# An antibody Fv against a polymerase nucleotidyl transferase domain

This site posed a problem of mixed chemistry: a helix rich in aromatic side chains, flanked by loops full of charge. A binder had to cover the nonpolar surface without stranding the lysines and carboxylates around it. The target was a polymerase nucleotidyl transferase domain-containing protein from the Patescibacteria group.

Target sequence: MTKGQINEQMNYWKISGERNWKATERVPKKIEKKITDYIRILRADKLPIREVILFGSYAKGKQREYSDIDLCVISPKFKDPFDAMQYLWVKRADDNTPTIEPVGFSLKDFKEGSALIKEIKRTGVRIM

Starting Fv: VH: QVQLVQSGAEVKKPGASVKVSCKGSGYTFTDYYYHWVRQAPGQRLEWIGEIDAEDGATRYNQKFKGRVTLTVDISASTAYMELSSLRSEDTAVYYCARRYPIRNYFEIWGQGTLVTVSS VL: DVVMTQSPLSLPVTPGEPASISCRSSQSLVFGKGVILLNWYLQKPGQSPQLLIYGVSRRASGVPDRFSGSGSGTDFTLKISRVEAEDVGVYYCMQSRQYPRTFGQGTKVEIK

Backbone model:
């Protein structure tokens, strides 16, 4: 699958509070492995994960050589975005490029929205 | 009212053991880690270890490993710290504190328990 | 172990005047992009410690805005813009970057 085909599949994803659409897409293999390894670390730390969403340049297929991997993690354990961000950054395996740059939200906050959350819903690709 | 209430002061002989309790109330006990911190006279606060009330998983400061055991009794909403082979330098106030799993700080502390070790 | 060093260890102040407490770590407390695992606790006379500041600069619930935290890397500062009588006690910094979690020696703030 080409980058253009991946980008088109990612743009079909719909997260307008109705999580009824399951994006069918292929994330580049190297990026998929980094994301999968990260999710395993979070699960090993007993974080309940409701959803993981890839957004930003990788979701749009516009990544550069050093582009960060923007991930949104949704968990019922996240109460405050600051605490969630600190936790998620602490759980990264390494700082090797491309670096995972996580944000975290509760289910409630993600449903209510913000400018960032609206962008994630508009452009993001559901990983799980 | 959210609070942690610890057991009362203890006087022990060298070589004995002490078990300090920390009862949580006003919240869901199993949602938290329970940390133990002590302060000997004239010394800084010293982290002893932590226990996850959900599954009993522990981590100890290596300085105390082999002498300290952390446990929980979920039905009693109580965390315990047991310190064995006591020495005079173990004389300190022992605190419990709770931490929400995704946080890196102790929001609520117990009142402290003075443990005195003397002949 | 990460060594935390506070200065001064004793800080007599006049009510209404500012106070400043330094905390230095033996290793960087930065964890990724702007994540810094440094907290401040206050132990008032006869009380257990209470959370004052977390994440370097965030005040805990109920903490007055006369308290502020700053710093990065290895050097951190707690400031009290105008000391009040209720602010007396021992101030501790704590790092959560590495196990074991470690505290500074404490800074005793008292009214002169």
């Amino acid at each position: 699958m080409t980058k253009g085909q991946i980008n088109e599949q990612m743009n079909y994803w719909k997260i307008s509070g109705e999580r009824n659409w399951k994006a069918t897409e292929r994330v580049p293999k190297k990026i998929e492995k980094k994301i999968t390894d990260y999710i395993r670390i979070l699960r090993a730390d007993k974080l309940p994960i409701r959803e993981v969403i890839l957004f930003g340049s990788y979701a749009k297929g516009k990544q550069r050589e050093y582009s960060d991997i923007d991930l949104c993690v949704i968990s019922p354990k996240f109460k405050d975005p600051f605490d969630a961000m600190q936790y998620l950054w602490v759980k990264r395996a390494d700082d090797n490029t491309p670096t995972i740059e996580p944000v975290g939200f509760s289910l409630k906050d993600f449903k209510e929205g913000s400018a960032l959350i609206k962008e994630i819903k508009r452009t993001g690709v559901r990983i799980m | 009212q959210v609070q942690l209430v610890q057991s009362g002061a203890e006087v022990k002989k060298p070589g004995a053991s002490v078990k300090v309790s920390c009862k949580g109330s006003g919240y869901t006990f199993t949602d938290y880690y329970y940390h133990w911190v002590r302060q000997a006279p004239g010394q800084r606060l010293e982290w002893i270890g932590e226990i996850d009330a959900e599954d009993g998983a522990t981590r100890y400061n290596q300085k105390f490993k082999g002498r300290v055991t952390l446990t929980v009794d979920i039905s009693a909403s109580t965390a315990y710290m047991e310190l064995s082979s006591l020495r005079s330098e173990d004389t300190a106030v022992y605190y419990c504190a709770r931490r929400y799993p995704i946080r890196n700080y102790f929001e609520i502390w117990g009142q402290g328990t003075l443990v005195t070790v003397s002949s | 172990d990460v060594v935390m060093t506070q200065s001064p260890l004793s800080l007599p102040v006049t009510p209404g005047e500012p106070a400043s407490i330094s905390c230095r770590s033996s290793q960087s407390l930065v964890f990724g992009k702007g994540v810094i695992l440094l907290n401040w606790y206050l132990q008032k006379p006869g009380q257990s410690p209470q959370l004052l500041i977390y994440g370097v600069s965030r005040r805990a619930s109920g903490v007055p805005d006369r308290f502020s935290g700053s710093g990065s890397g290895t050097d951190f500062t707690l400031k009290i813009s105008r000391v009040e009588a209720e602010d007396v006690g021992v101030y501790y910094c704590m790092q959560s970057r590495q196990y074991p979690r470690t505290f500074g020696q404490g800074t005793k703030v008292e009214i002169k």

All structures and outcomes here were predicted by computer, not measured. Numbering is sequential along each chain; H: and L: mark the binder's heavy and light chains, and residues without a prefix belong to the target.

## CDR-H3 and the surrounding loops

The first variant was H:Y100I + L:Y54N. H:Tyr100 had lain against Lys77 and Lys79 and hydrogen-bonded to the Lys77 backbone, while the framework residue L:Tyr54 rested on Phe82. The pair ranked worse than the start. The isoleucine found no steady partner, and the asparagine only grazed Phe82 and Gln86. Contacts gained elsewhere, including a salt bridge from L:Arg58 to Asp80, apparently did not make up for the lost rings.

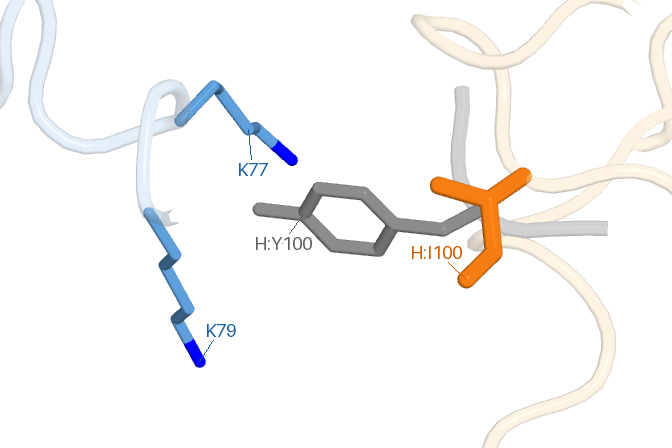
H:Y100I, with the old side chain in gray, the new one in orange, and target Lys77 and Lys79 in blue. These views use one predicted model apiece and draw its polar contacts as dashes; the description keeps to bonds found in a majority of the models.

Next came H:Y100I + H:I102G + L:K33R + L:R58N. H:Ile102 had nestled among Phe78, Asp83 and Tyr87, L:Lys33 had lain on Trp89 and paired with Glu101, and L:Arg58 had leaned on Phe82. This variant was predicted to bind far worse, and it could not be placed reliably on the target. Glycine removes packing and loosens a loop, which may have compounded the loss of H:Tyr100.

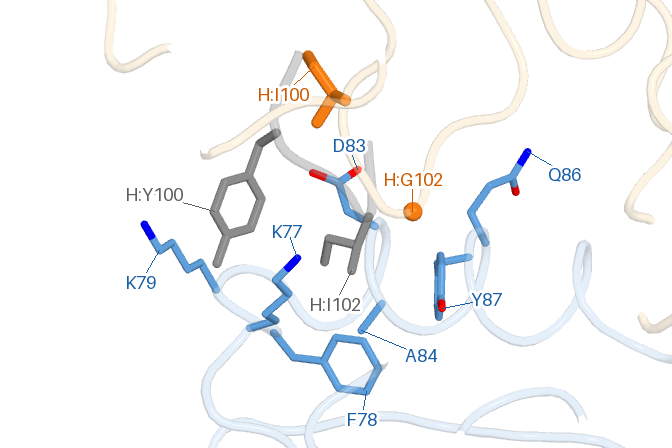
H:I102G + H:Y100I, with target residues including Lys77, Phe78, Asp83 and Tyr87.

H:I102Y + L:R58S changed the same isoleucine between Phe78 and Tyr87, along with the arginine on Phe82. The calculation strongly disfavored it. No dependable complex emerged, so crowding by the larger tyrosine was only a plausible explanation.

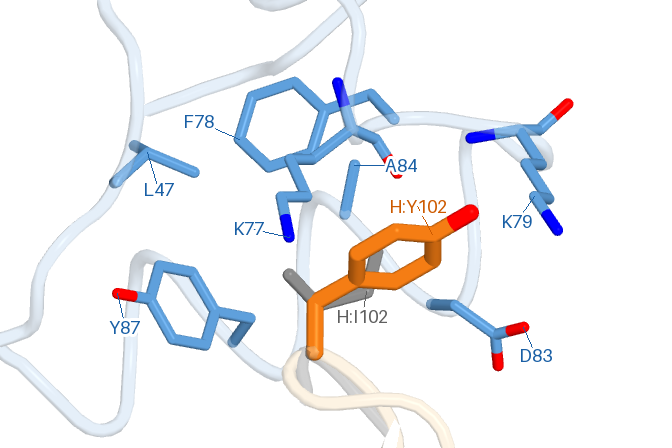
H:I102Y superimposed on the starting pose, near target Leu47, Phe78 and Tyr87.

In H:Y100H + H:I102L + L:V35L + L:R58N, three of those positions changed together with L:Val35, which had touched Gln86 and Trp89. It ranked far worse, with its binding mode unresolved. Histidine has less reach than tyrosine, and leucine branches differently from isoleucine or valine, so modest mismatches may have added up.

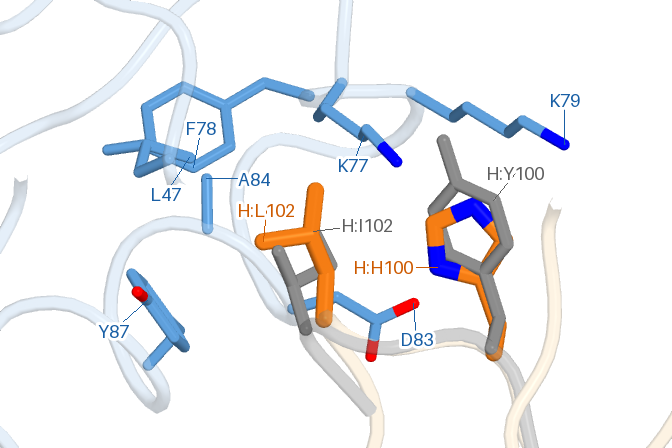
H:I102L + H:Y100H overlaid on the starting pose, beside target Lys77, Phe78, Lys79 and Tyr87.

H:Y33D + H:D52E + H:P101F + L:G55I mostly involved glancing contacts: H:Tyr33 with Lys46, H:Pro101 with Lys77 and Tyr87, and L:Gly55 with Phe82 and Gln86. H:Asp52, though, had formed a salt bridge with Lys46. Predicted binding was much worse, and the geometry too uncertain to read. Bulky residues in place of proline and glycine could have disturbed the loop backbones.

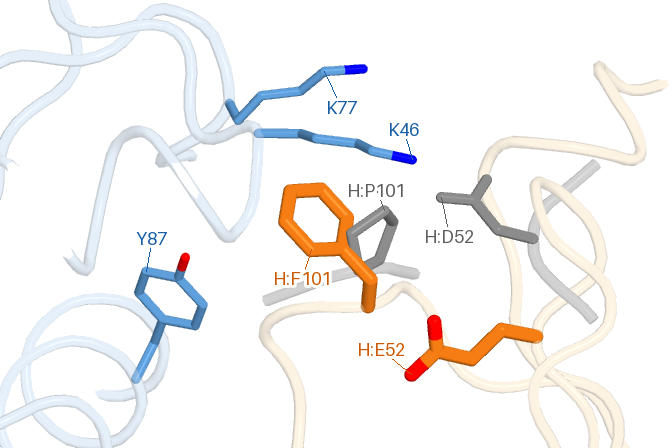
H:P101F + H:D52E, with target Lys46, Lys77 and Tyr87.

H:Y100H + H:I102L + L:K33R + L:L37P combined earlier replacements with a proline at L:Leu37, which had rested against Val90. The set was predicted to be strongly deleterious and gave no trustworthy pose. Proline might have distorted CDR-L1, but its effect could not be separated from the others.

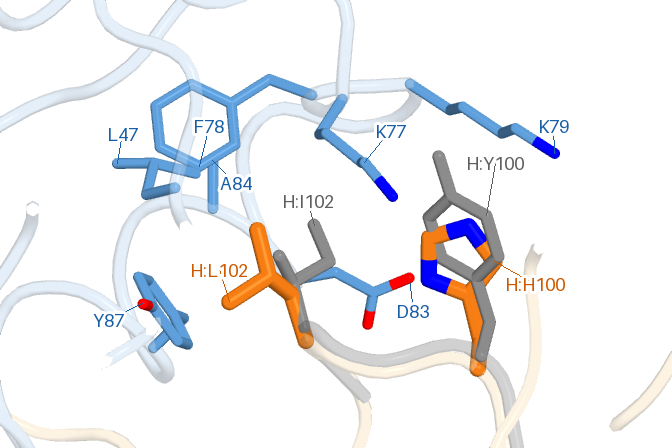
H:I102L + H:Y100H from this variant laid onto the starting pose, near target Lys77, Phe78, Asp83 and Tyr87.

## The salt bridges

H:R103F + L:K33L put hydrophobic residues where H:Arg103 had paired with Asp83 and L:Lys33 with Glu101. It ranked far below the start. There was no reliable structure to inspect, but nonpolar bulk beside both carboxylates was a likely burden.

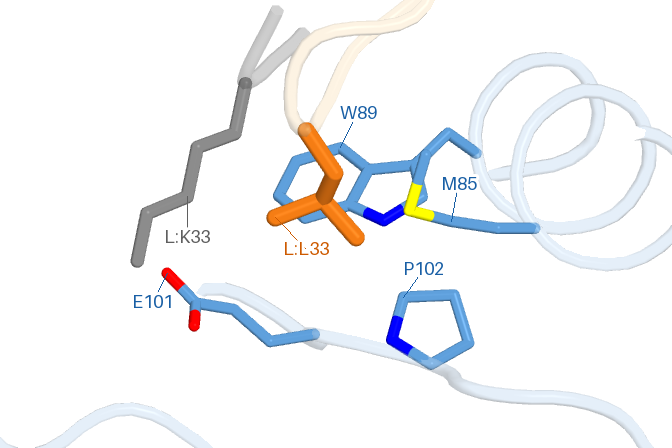
L:K33L superimposed on the starting pose, with target Met85, Trp89, Glu101 and Pro102.

H:D52S + H:Y100R + L:K33R + L:Y54K altered partners of Lys46, Lys77, Glu101 and Phe82, respectively. This combination was heavily disfavored, and its placement was uncertain. Removing an acid and adding positive charge probably suited the lysine-rich loops poorly, and both tyrosine rings were gone as well.

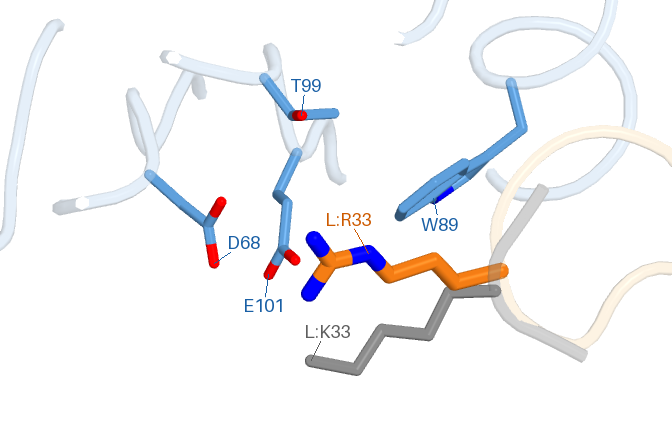
L:K33R overlaid on the starting pose, with target Asp68, Trp89, Thr99 and Glu101.

H:R103Y alone replaced the arginine that had lain against Asp83 and balanced its charge. The variant was predicted to bind worse, without a well-defined pose. The salt bridge was necessarily lost, but the trouble may instead have been a rigid ring fitting badly beside Asp83.

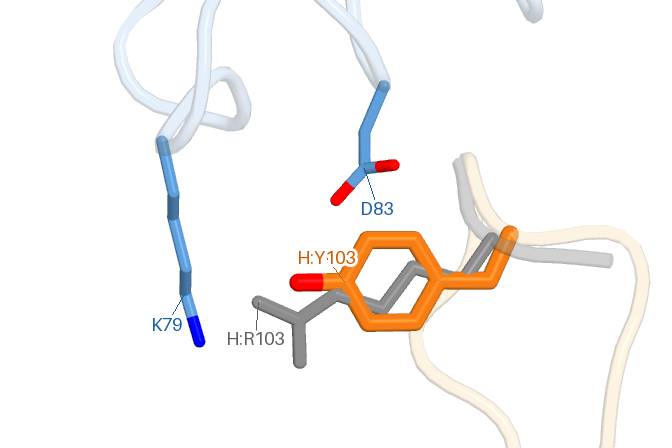
H:R103Y, with target Lys79 and Asp83.

## The target loop around Phe78

H:Y100A, again made on the starting design, trimmed away the ring that had contacted Lys77 and Lys79. By itself it ranked far worse, leaving no convincing complex. Alanine could supply neither the broad packing nor the hydrogen bond to the target backbone, suggesting that this tyrosine anchored CDR-H3 and that its loss had burdened the earlier combinations.

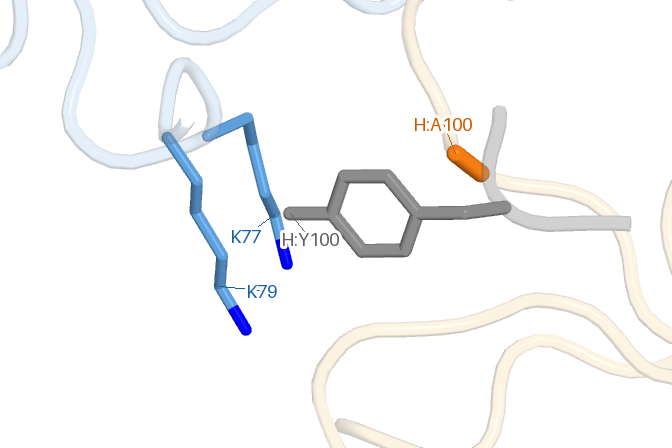
H:Y100A, with target Lys77 and Lys79.

H:I102V took one carbon from the side chain touching Phe78, Asp83 and Tyr87. The calculation favored it, and it became the best design so far. Valine kept Phe78 and Tyr87 but no longer pressed on Asp83. It probably preserved the β-branched fit against the rings while giving the carboxylate room.

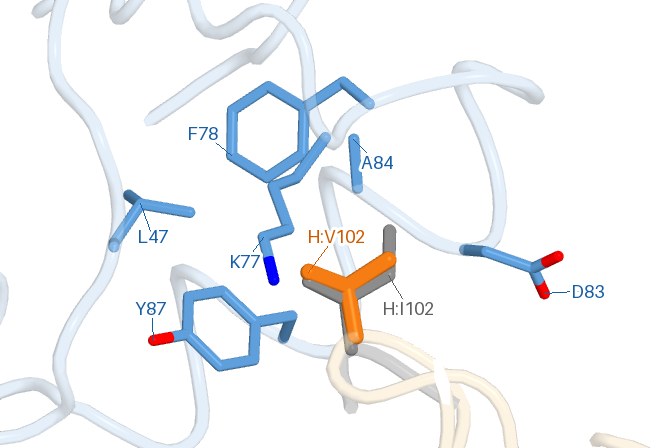
H:I102V, with target residues including Phe78, Asp83 and Tyr87.

## The helix face around Val90

H:N104F + L:F31L was built on the valine design, in which H:Asn104 had only brushed Gln86 and L:Phe31 had sat on Val90. The pair was predicted to bind better, and both replacements were carried forward. H:Phe104 spread across Gln86, Tyr87 and Val90, while L:Leu31 kept Val90 and gained a backbone hydrogen bond to Arg92. H:Tyr105 lost its packing on Asp83. Fuller coverage of the helix was the likely benefit, although neither replacement was tested alone.

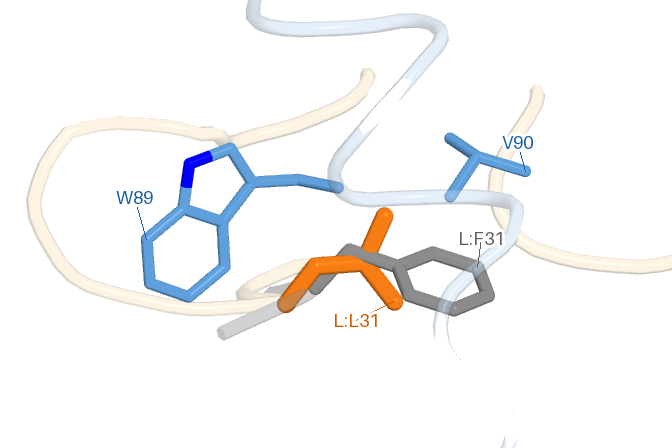
L:F31L, with target Trp89 and Val90.

H:P101F + H:F104S + L:L31F + L:K33R changed both of those new helix contacts, plus H:Pro101 at the edge of Lys77 and Tyr87, and L:Lys33, by then only skimming Trp89. It ranked far worse than the best design so far. H:Phe101 reached Leu47 and Tyr87, and L:Arg33 paired with Asp68 and Glu101. However, H:Ser104 scarcely met Gln86, and the Arg92 hydrogen bond disappeared. Uncovering the helix may have cost more than the added contacts returned.

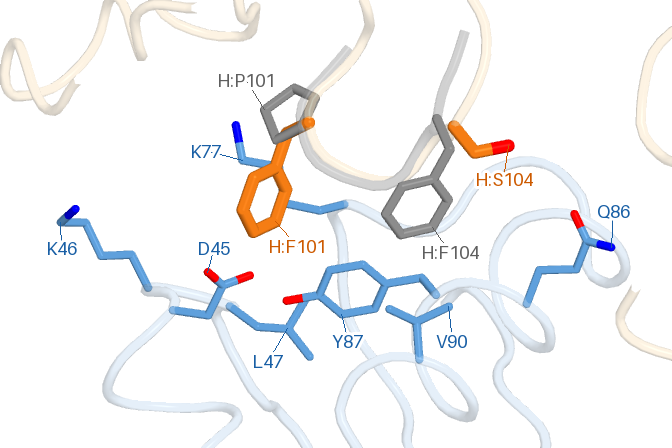
H:P101F + H:F104S, with target residues including Leu47, Gln86, Tyr87 and Val90.

In H:R99K + H:R103N + L:L31I + L:V56L, the residues replaced included the arginine paired with Asp83 and the leucine contacting Val90 and Arg92; H:Arg99 and L:Val56 had made no lasting target contact. The set was predicted to be beneficial and became the best design so far. H:Asn103 stayed against Asp83 without a salt bridge, L:Ile31 covered Trp89 and Val90 without the Arg92 bond, and the other two remained out of contact. Better nonpolar packing may have contributed, but the contacts did not fully explain the gain. The Asp83 salt bridge was evidently dispensable in this setting.

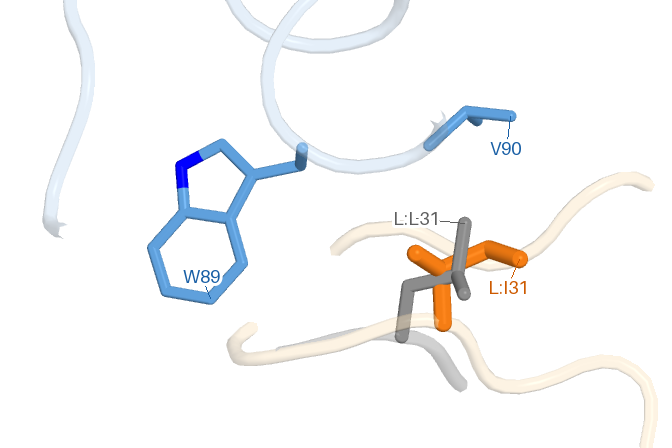
L:L31I, with target Trp89 and Val90.

H:P101I + H:F104E then replaced the proline near Lys77 and Tyr87 and the ring spanning Gln86, Tyr87 and Val90. The calculation disfavored this pair by a wide margin. H:Ile101 settled against Lys77, which traded its salt bridge with H:Glu54 for one with H:Asp31, while H:Glu104 made only faint contact with Gln86 and Val90. As with serine, a polar side chain seemed a poor substitute for the ring, though both variants had also lost H:Pro101.

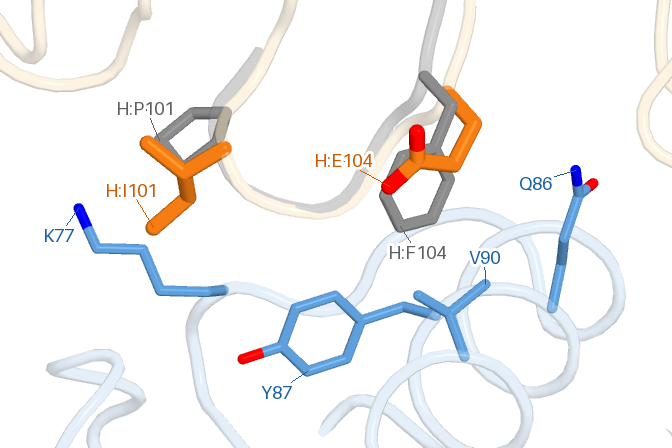
H:F104E + H:P101I, with target Lys77, Gln86, Tyr87 and Val90.

## The whole interface

The best design overall carried H:R99K + H:I102V + H:R103N + H:N104F + L:F31I + L:V56L. It ranked far better than the start, and its interface was predicted with confidence.

Final Fv: VH: QVQLVQSGAEVKKPGASVKVSCKGSGYTFTDYYYHWVRQAPGQRLEWIGEIDAEDGATRYNQKFKGRVTLTVDISASTAYMELSSLRSEDTAVYYCARKYPVNFYFEIWGQGTLVTVSS VL: DVVMTQSPLSLPVTPGEPASISCRSSQSLVIGKGVILLNWYLQKPGQSPQLLIYGLSRRASGVPDRFSGSGSGTDFTLKISRVEAEDVGVYYCMQSRQYPRTFGQGTKVEIK

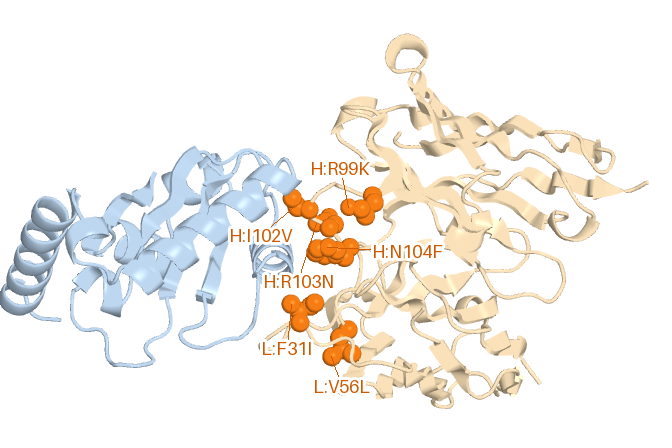
The final complex, with the target in pale blue, the binder in pale orange, and side chains that differ from the start as orange spheres.

The predictions favored an interface carried by CDR-H3: a tyrosine at H:100 to lie along Lys77 and Lys79 and bond to the backbone, a small β-branched residue at H:102 against Phe78 and Tyr87, and an aromatic ring at H:104 over the helix. Beside Asp83, compact H:Asn103 was accepted, while H:Tyr105 supplied a hydrogen bond. Only H:100, H:102 and H:103 were probed singly, so the other preferences were less certain.

In the favored light chain, aliphatic L:Ile31, L:Val35 and L:Leu37 covered the helix around Trp89 and Val90, and L:Tyr54 met Phe82. Complementary charges lined the rim: H:Asp52 and H:Asp55 with Lys46, H:Glu54 with Lys77, L:Lys33 with Glu101, and L:Arg58 with Asp80.

The predictions argued against removing H:Tyr100 or putting an aromatic residue at H:103. Within combinations, they also disfavored glycine, leucine or tyrosine at H:102, polar residues at H:104, and replacement of H:Pro101 or the charged residues H:Asp52, L:Lys33 and L:Arg58.